# Mutating a minibinder against a Sabellida isochorismatase-like domain-containing protein

Target sequence: MASYTREVPLQSGKCALLVIDVQQYFAVPGRGYHANTDPSNIPDHEAYFFRGLATSTIPAIRTLLSAFRSKPGGEVVYTYVESLTKDGRDQSLDYKCTGLLVPRGSPGAKIIDELQPRPDEIMIPKTSSSVFNSTNIEYVLRNLGVSQLVMTGIITNQCVEGAVRDAADKGFLVTVVPDACTANSQLDHDQSLKVMRGFARICSVDELVREIKEWP

Starting binder: PSEEAKAERERQRKSHEKALAKAEANLKGLEGEPDSPEAAGLRRQIRILKGFLRKIDAEDAAD

Predicted starting complex, target first:
Amino acid sequence: MASYTREVPLQSGKCALLVIDVQQYFAVPGRGYHANTDPSNIPDHEAYFFRGLATSTIPAIRTLLSAFRSKPGGEVVYTYVESLTKDGRDQSLDYKCTGLLVPRGSPGAKIIDELQPRPDEIMIPKTSSSVFNSTNIEYVLRNLGVSQLVMTGIITNQCVEGAVRDAADKGFLVTVVPDACTANSQLDHDQSLKVMRGFARICSVDELVREIKEWP
Amino acid sequence: PSEEAKAERERQRKSHEKALAKAEANLKGLEGEPDSPEAAGLRRQIRILKGFLRKIDAEDAAD
Repeated sequence: MASYTREVPLQSGKCALLVIDVQQYFAVPGRGYHANTDPSNIPDHEAYFFRGLATSTIPAIRTLLSAFRSKPGGEVVYTYVESLTKDGRDQSLDYKCTGLLVPRGSPGAKIIDELQPRPDEIMIPKTSSSVFNSTNIEYVLRNLGVSQLVMTGIITNQCVEGAVRDAADKGFLVTVVPDACTANSQLDHDQSLKVMRGFARICSVDELVREIKEWP
Repeated sequence: PSEEAKAERERQRKSHEKALAKAEANLKGLEGEPDSPEAAGLRRQIRILKGFLRKIDAEDAAD
């Protein structure tokens, strides 16, 4: 009988790349949550986040998108916060407490220009931190025959970690790509990765690109 | 500033320069599509990276 392991290479036809919440509301200085942030002079308390996005997370996700799109057999799924109602009353209690509001149809709900979805890629609006708690993503993934998830995006210790933990508990094999995630501080990022090792394998971008190259 | 702080600043400079060079190369590859969302996004990233490099240069000059 074969032993069970999380260390299963990505298999053609069974994988989805999740790009989590890299949307204008959260990820663009001068817009949404960061409306007062000058993109040419980012203040110190936001610097780790935007530096991580610019130097690591965005380039890493672009590389993974290119790899998934270069071969048949992989799905690309974007998640993003967007309420079903215009006033946001359907958002989670936690988002209401935090003061987050991304109304249906607003510019803040759009994925950032650097990571443009293709027309037939899957777009899942959510009103919770973990995408599994406010969307039909599990149903969608099961219908696609997906059993392996590659987790990327923001915030490492929030929406990313929440999705990782839920996906693992729901019976998906999960891979986390640290260079394709960022948090608001190095401490938060590193502590989250420590926790996620109990739920997922941790891989570099280069390791995953090599695995995908082996697909038929 | 400590030697550790100076070493971290130099790591950041190299990281930003590498990312800037990559973004500029990608933008050059889109010269036939200058109005595309991707080109606009890359220009935004270049502006951000240059902003961080300017702060690093200012810190170096203050030392």

All structures and binding effects here are computed, not measured.

## Trial 1: R44Q

Problem: Arg44, on the binder's second helix, forms a salt bridge with target Glu114. What impact does R44Q have on binding strength?

Solution: Predicted strength is about the same, so the starting design remains the parent. Gln44 only grazes target Val28, Pro29, Pro39 and Glu114, suggesting that the bridge is dispensable in this design.

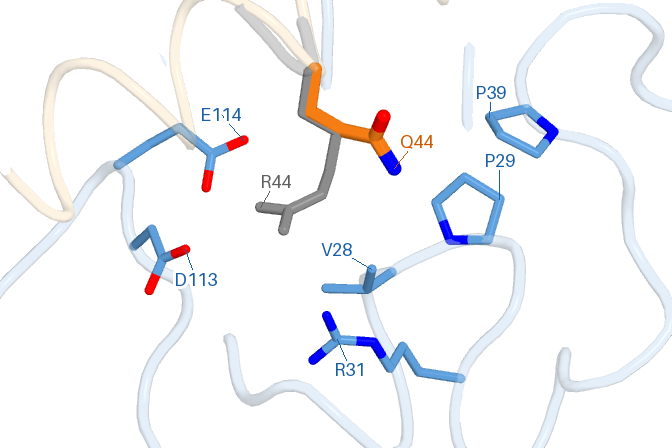
R44Q near target Val28, Pro29, Pro39 and Glu114, with the old side chain gray, the new one orange and target residues blue. The close-ups each come from a single predicted structure, whose polar contacts are dashed; the text goes by what most predictions agree on, which may be fewer bonds.

## Trial 2: E38D

Problem: Binder Glu38, on helix 2, rests against target Arg62. Is E38D favourable or unfavourable for binding?

Solution: Strongly unfavourable, as modelled. The shorter Asp38 forms a salt bridge with target Arg62, so the contacts do not explain the loss.

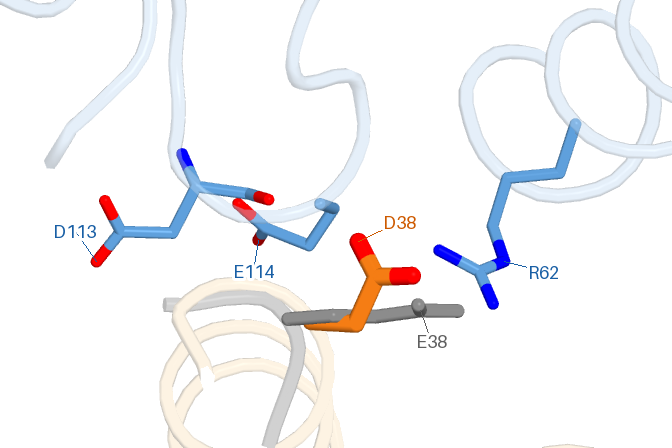
E38D beside target Arg62, Asp113 and Glu114.

## Trial 3: P37V+A40P+L42V+K55L

Problem: On binder helix 2, Pro37 brushes target Asp113, Ala40 and Leu42 lack stable contacts, and Lys55 hydrogen-bonds to the backbone of target Ile42. Could P37V+A40P+L42V+K55L give a tighter hold?

Solution: No, a far looser hold is predicted, and the binder cannot be placed reliably. Pro40 may distort the helix, but no mutation can be blamed individually.

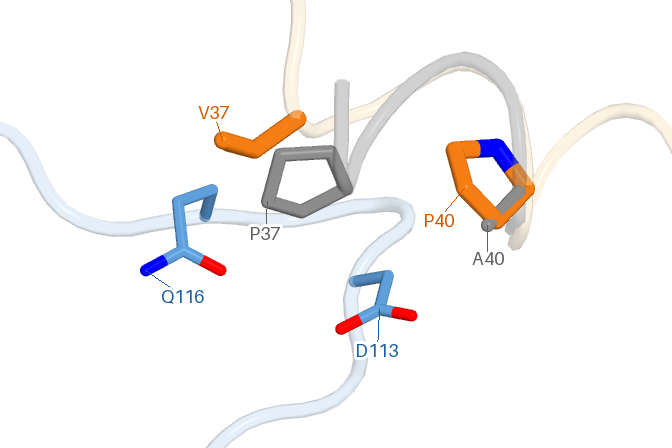
P37V and A40P with target Asp113 and Gln116.

## Trial 4: Q12P

Problem: Binder Gln12, on helix 1, has no lasting target contact. In what direction, if any, would Q12P move binding?

Solution: Sharply downward, in the prediction. Pro12 also lacks a stable contact. Proline cannot donate a backbone hydrogen bond and probably disrupts the helix here.

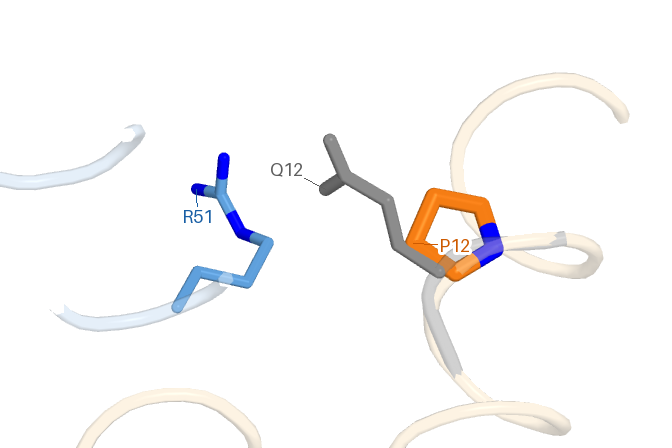
Q12P near target Arg51.

## Trial 5: N26P

Problem: Binder Asn26, on helix 1, has no regular partner on the target. Is N26P neutral for binding?

Solution: Yes, it is predicted to be roughly neutral, and the parent stays. Pro26 finds no partner either; perhaps it lies late enough in the helix to be tolerated.

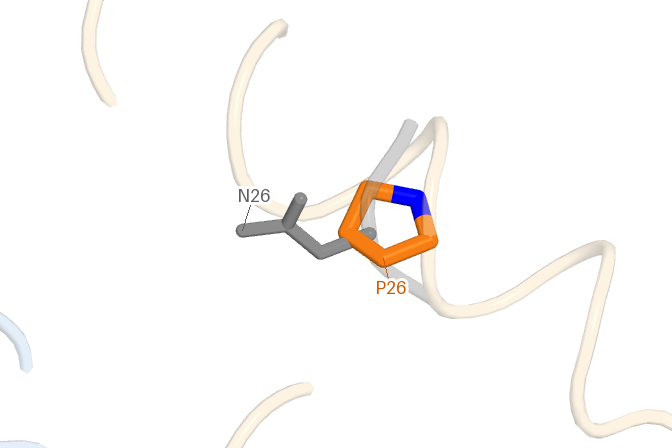
N26P, with the old binder overlaid on the new pose and no target residue close enough to draw.

## Trial 6: S15Y

Problem: Binder Ser15, on helix 1, makes no persistent target contact. Does S15Y favour binding or disfavour it?

Solution: It greatly disfavours predicted binding. Tyr15 gains no stable contact; its bulk may be hard to accommodate, though the contacts reveal no cause.

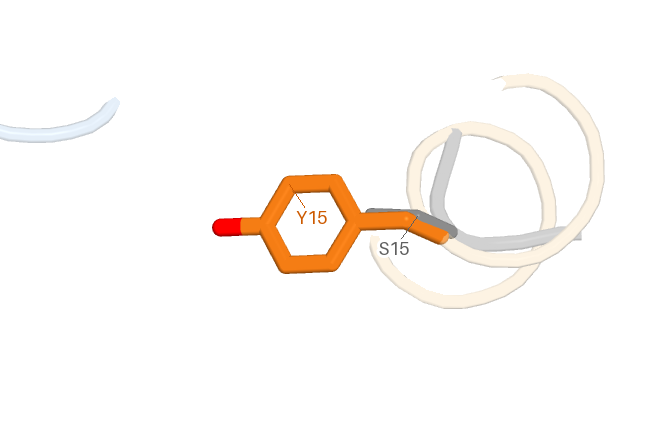
S15Y, with the old binder overlaid on the new pose and no target residue within drawing range.

## Trial 7: P37Q

Problem: Binder Pro37 lightly touches target Asp113. How does P37Q affect binding strength?

Solution: Computed strength hardly changes, and the parent is retained. Gln37 hydrogen-bonds to target Asp113 and lies against it and Gln116, without evident benefit.

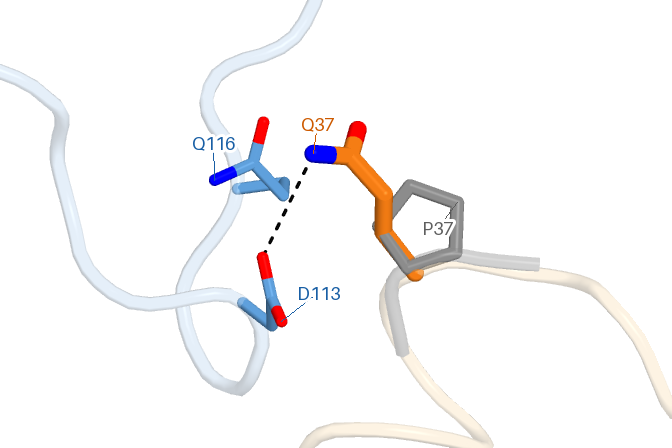
P37Q beside target Asp113 and Gln116.

## Trial 8: Q45W

Problem: Binder Gln45, on helix 2, just reaches target Ala54. Is Q45W favourable or unfavourable?

Solution: Very unfavourable for predicted binding. Trp45 presses against target Leu53, Ala54, Ile58 and Glu114, hydrogen-bonding to the last. These contacts do not explain the drop, though the large ring might disturb how the helix sits.

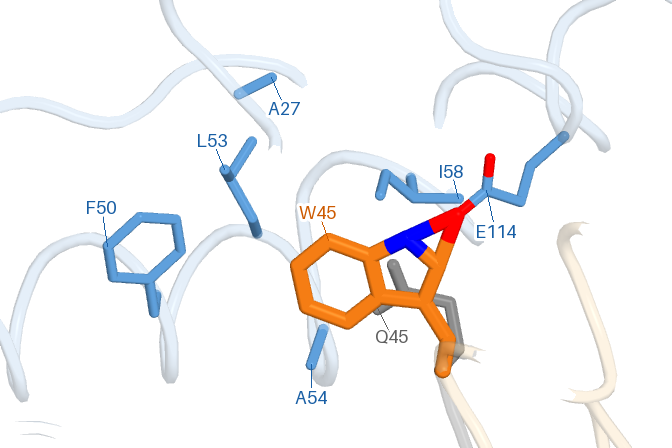
Q45W among target Leu53, Ala54, Ile58 and Glu114.

## Trial 9: N26Q+E38K+L49F+K55I

Problem: In the binder, Asn26 has no stable partner, Glu38 meets target Arg62, Leu49 grazes target Thr55, and Lys55 hydrogen-bonds to the target's Ile42 backbone. Could N26Q+E38K+L49F+K55I tighten the hold?

Solution: No, the expected hold is much looser, with no dependable bound arrangement. Lys38 may repel target Arg62, but its effect is not isolated.

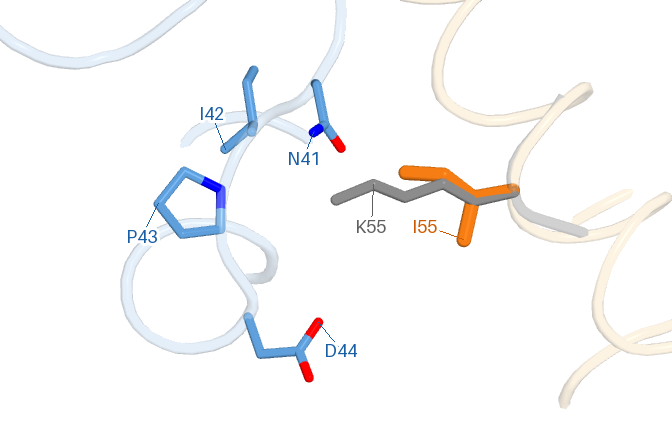
K55I, with the variant overlaid on the parent's pose, near target Asn41, Ile42, Pro43 and Asp44.

## Trial 10: Q12V

Problem: Binder Gln12 still lacks a stable target contact. Which way, if any, would Q12V move binding?

Solution: Downward, as modelled. Val12 gains no lasting contact, and binder His16 loses its packing against target Arg51. The branched, nonpolar side chain may shift this stretch of helix 1.

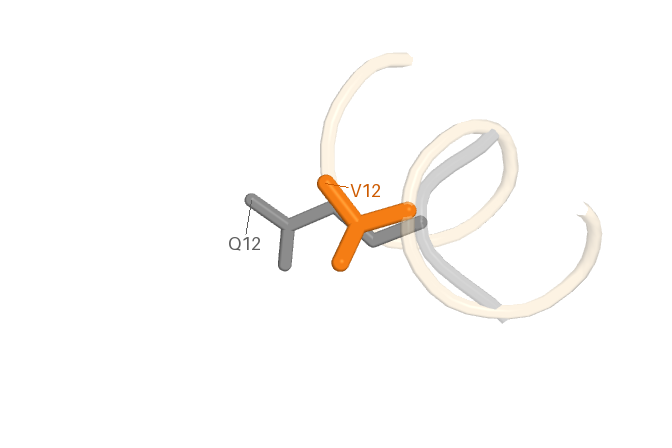
Q12V, with the old binder overlaid on the new pose and no target residue near enough to show.

## Trial 11: L42Q

Problem: Binder Leu42, on helix 2, does not consistently touch the target. Is L42Q a neutral change?

Solution: No, it is predicted to be beneficial, and this design becomes the parent. Gln42 brushes target Arg62 and Glu114; a polar amide probably suits these charged neighbours better than leucine does.

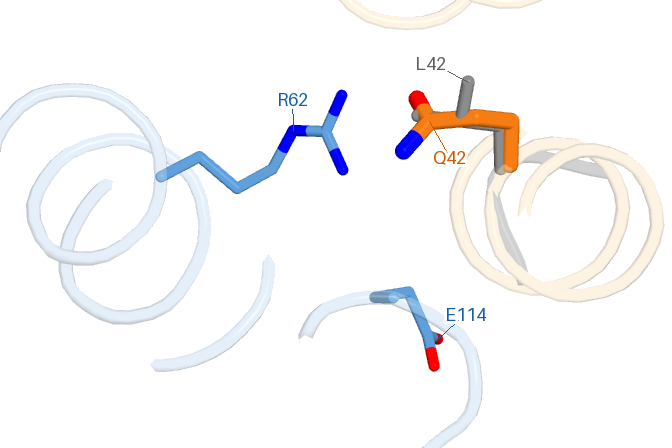
L42Q near target Arg62 and Glu114.

## Trial 12: A7R+Q12N+S15A+K22L

Problem: On the new parent's helix 1, Ala7 has no stable contact, Gln12 now leans on target Arg51, Ser15 grazes target Thr55, and Lys22 skims target Pro59 and Thr63. Does A7R+Q12N+S15A+K22L favour binding or disfavour it?

Solution: It favours predicted binding, and all four mutations enter the parent. Arg7 has no regular partner, while Asn12, Ala15 and Leu22 lightly touch target Arg51, Thr55 and Pro59, respectively. Alanine may stabilise the helix and leucine may suit the nonpolar proline ring, but the credit belongs to the group.

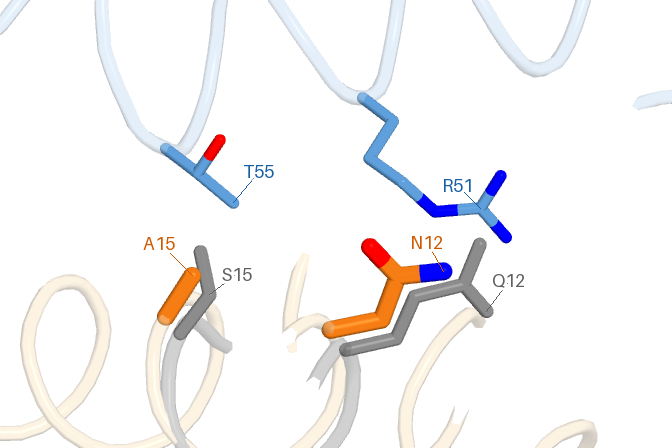
Q12N and S15A beside target Arg51 and Thr55.

## Trial 13: H16L+A19Q+Q42L+R44Q

Problem: On binder helix 1, His16 hydrogen-bonds to target Arg51 and lies against it and Thr55, which binder Ala19 also meets. Binder Gln42 grazes target Arg62 and Glu114. Binder Arg44 now touches target Val28 and forms salt bridges with Asp113 and Glu114, near the target's like-charged Arg31. What does H16L+A19Q+Q42L+R44Q do to binding strength?

Solution: Predicted strength decreases, so the parent stands. Leu16 keeps the packing without the hydrogen bond, Leu42 disengages, and Gln44 only skims target Val28, Pro29 and Pro39. Gln19 meets target Thr55 and Pro59, while binder Asn12 and Ala15 settle against target Arg51 and Thr55. Together, the lost polar interactions probably outweigh the added packing.

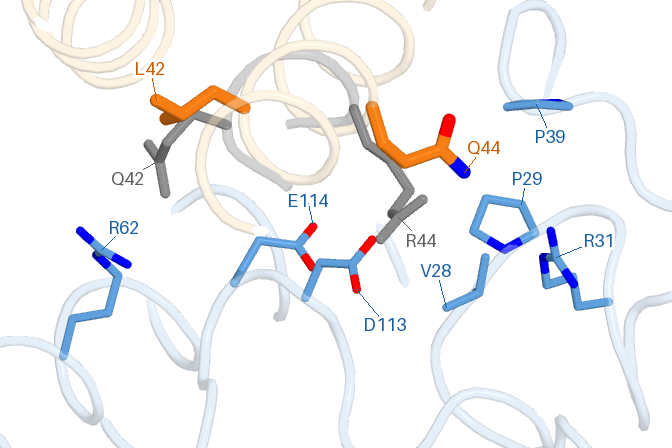
R44Q and Q42L with target Val28, Arg31, Arg62, Asp113 and Glu114.

## Trial 14: H16D

Problem: Binder His16 contacts target Arg51 and Thr55, hydrogen-bonding to the former. Is H16D favourable or unfavourable?

Solution: Favourable in the prediction, and it joins the parent. Asp16 sits against target Arg51 in a salt bridge, so charge pairing likely helps. Binder Asn12, Ala15 and Leu22 gain packing against target Arg51, Thr55 and Pro59, respectively, although binder Lys55 loses its packing with target Asn41.

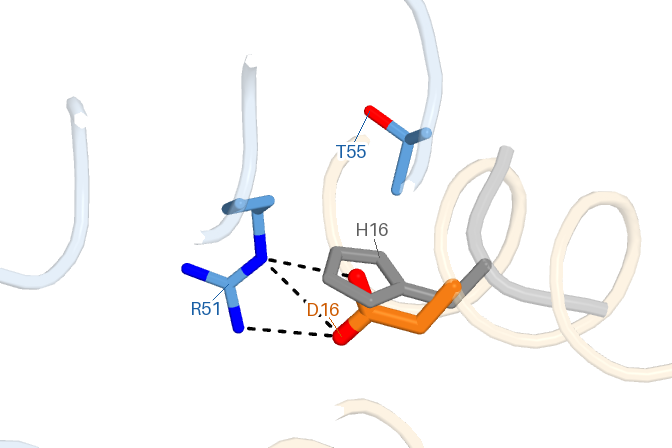
H16D beside target Arg51 and Thr55.

## Trial 15: P37T

Problem: Binder Pro37 now rests on target Asp113 and Gln116. Could P37T give a tighter hold?

Solution: No, the modelled hold stays similar, and the parent keeps proline. Thr37 makes the same contacts, which, alongside P37Q, suggests a tolerant position.

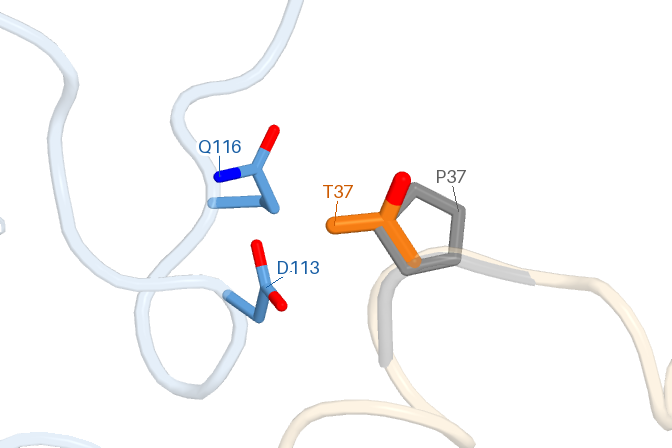
P37T beside target Asp113 and Gln116.

## Trial 16: A19Y+R47M+F52Y+R54Q

Problem: Binder Ala19 meets target Thr55. On binder helix 2, Arg47 grazes target Pro39 and Ser40, Phe52 nestles among target Ile42, Ala47, Phe50 and Arg51, and Arg54 brushes target Ser40. In what direction, if any, would A19Y+R47M+F52Y+R54Q move binding?

Solution: Steeply downward, by prediction. Tyr19 contacts target Thr55 and Pro59, hydrogen-bonding to the former's backbone; Met47 meets target Pro39; and Gln54 loses contact. Tyr52 hydrogen-bonds to the backbone of target Ala47 and Arg51 but gives up Phe50. Binder Asp16 and Leu22 lose their packing with target Arg51 and Pro59. Added bulk may displace the helices, though no single mutation is isolated.

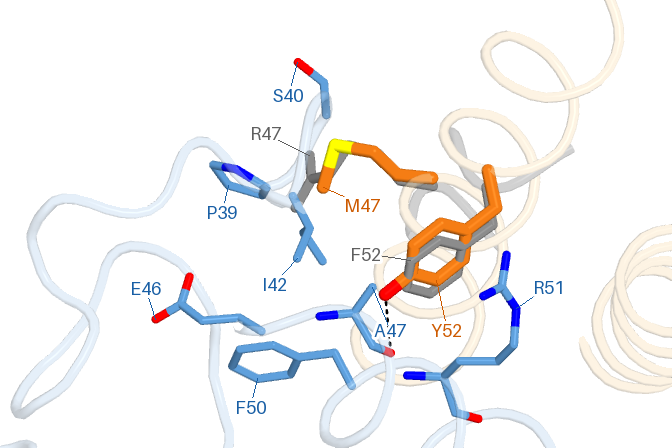
F52Y and R47M with target Pro39, Ile42, Ala47, Phe50 and Arg51.

## The final design and what the target wants

The best design carries A7R+Q12N+S15A+H16D+K22L+L42Q and is predicted to bind far better than the start, with a confidently modelled interface.

Final binder: PSEEAKRERERNRKADEKALALAEANLKGLEGEPDSPEAAGQRRQIRILKGFLRKIDAEDAAD

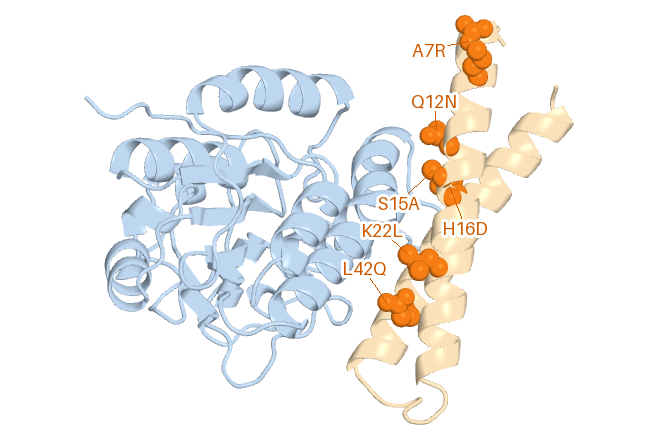
The final complex, with the target pale blue, the binder pale orange and side chains that differ from the start as orange spheres.

On binder helix 1, the predictions favour an acidic Asp16 paired with target Arg51, with polar Asn12 alongside. Small Ala15 and Ala19 fit against target Thr55, and nonpolar Leu22 against target Pro59, although their separate contributions are untested.

On binder helix 2, the favoured design has a hydrophobic patch: Ile48 on target Pro29 and Ile42, Leu49 on target Ala54, and aromatic Phe52 among target Ile42, Ala47, Phe50 and Arg51. Polar binder residues flank it. Glu38 pairs with target Arg62, Arg44 with target Asp113 and Glu114, and Lys55 with target Asp44, while Gln45 hydrogen-bonds to target Glu114. Glutamine is preferred to leucine at binder position 42, and position 37 accepts proline, glutamine or threonine.

The predictions argue against proline or valine at binder position 12, tyrosine at 15, aspartate at 38 and tryptophan at 45. Extra contacts alone do not ensure stronger predicted binding.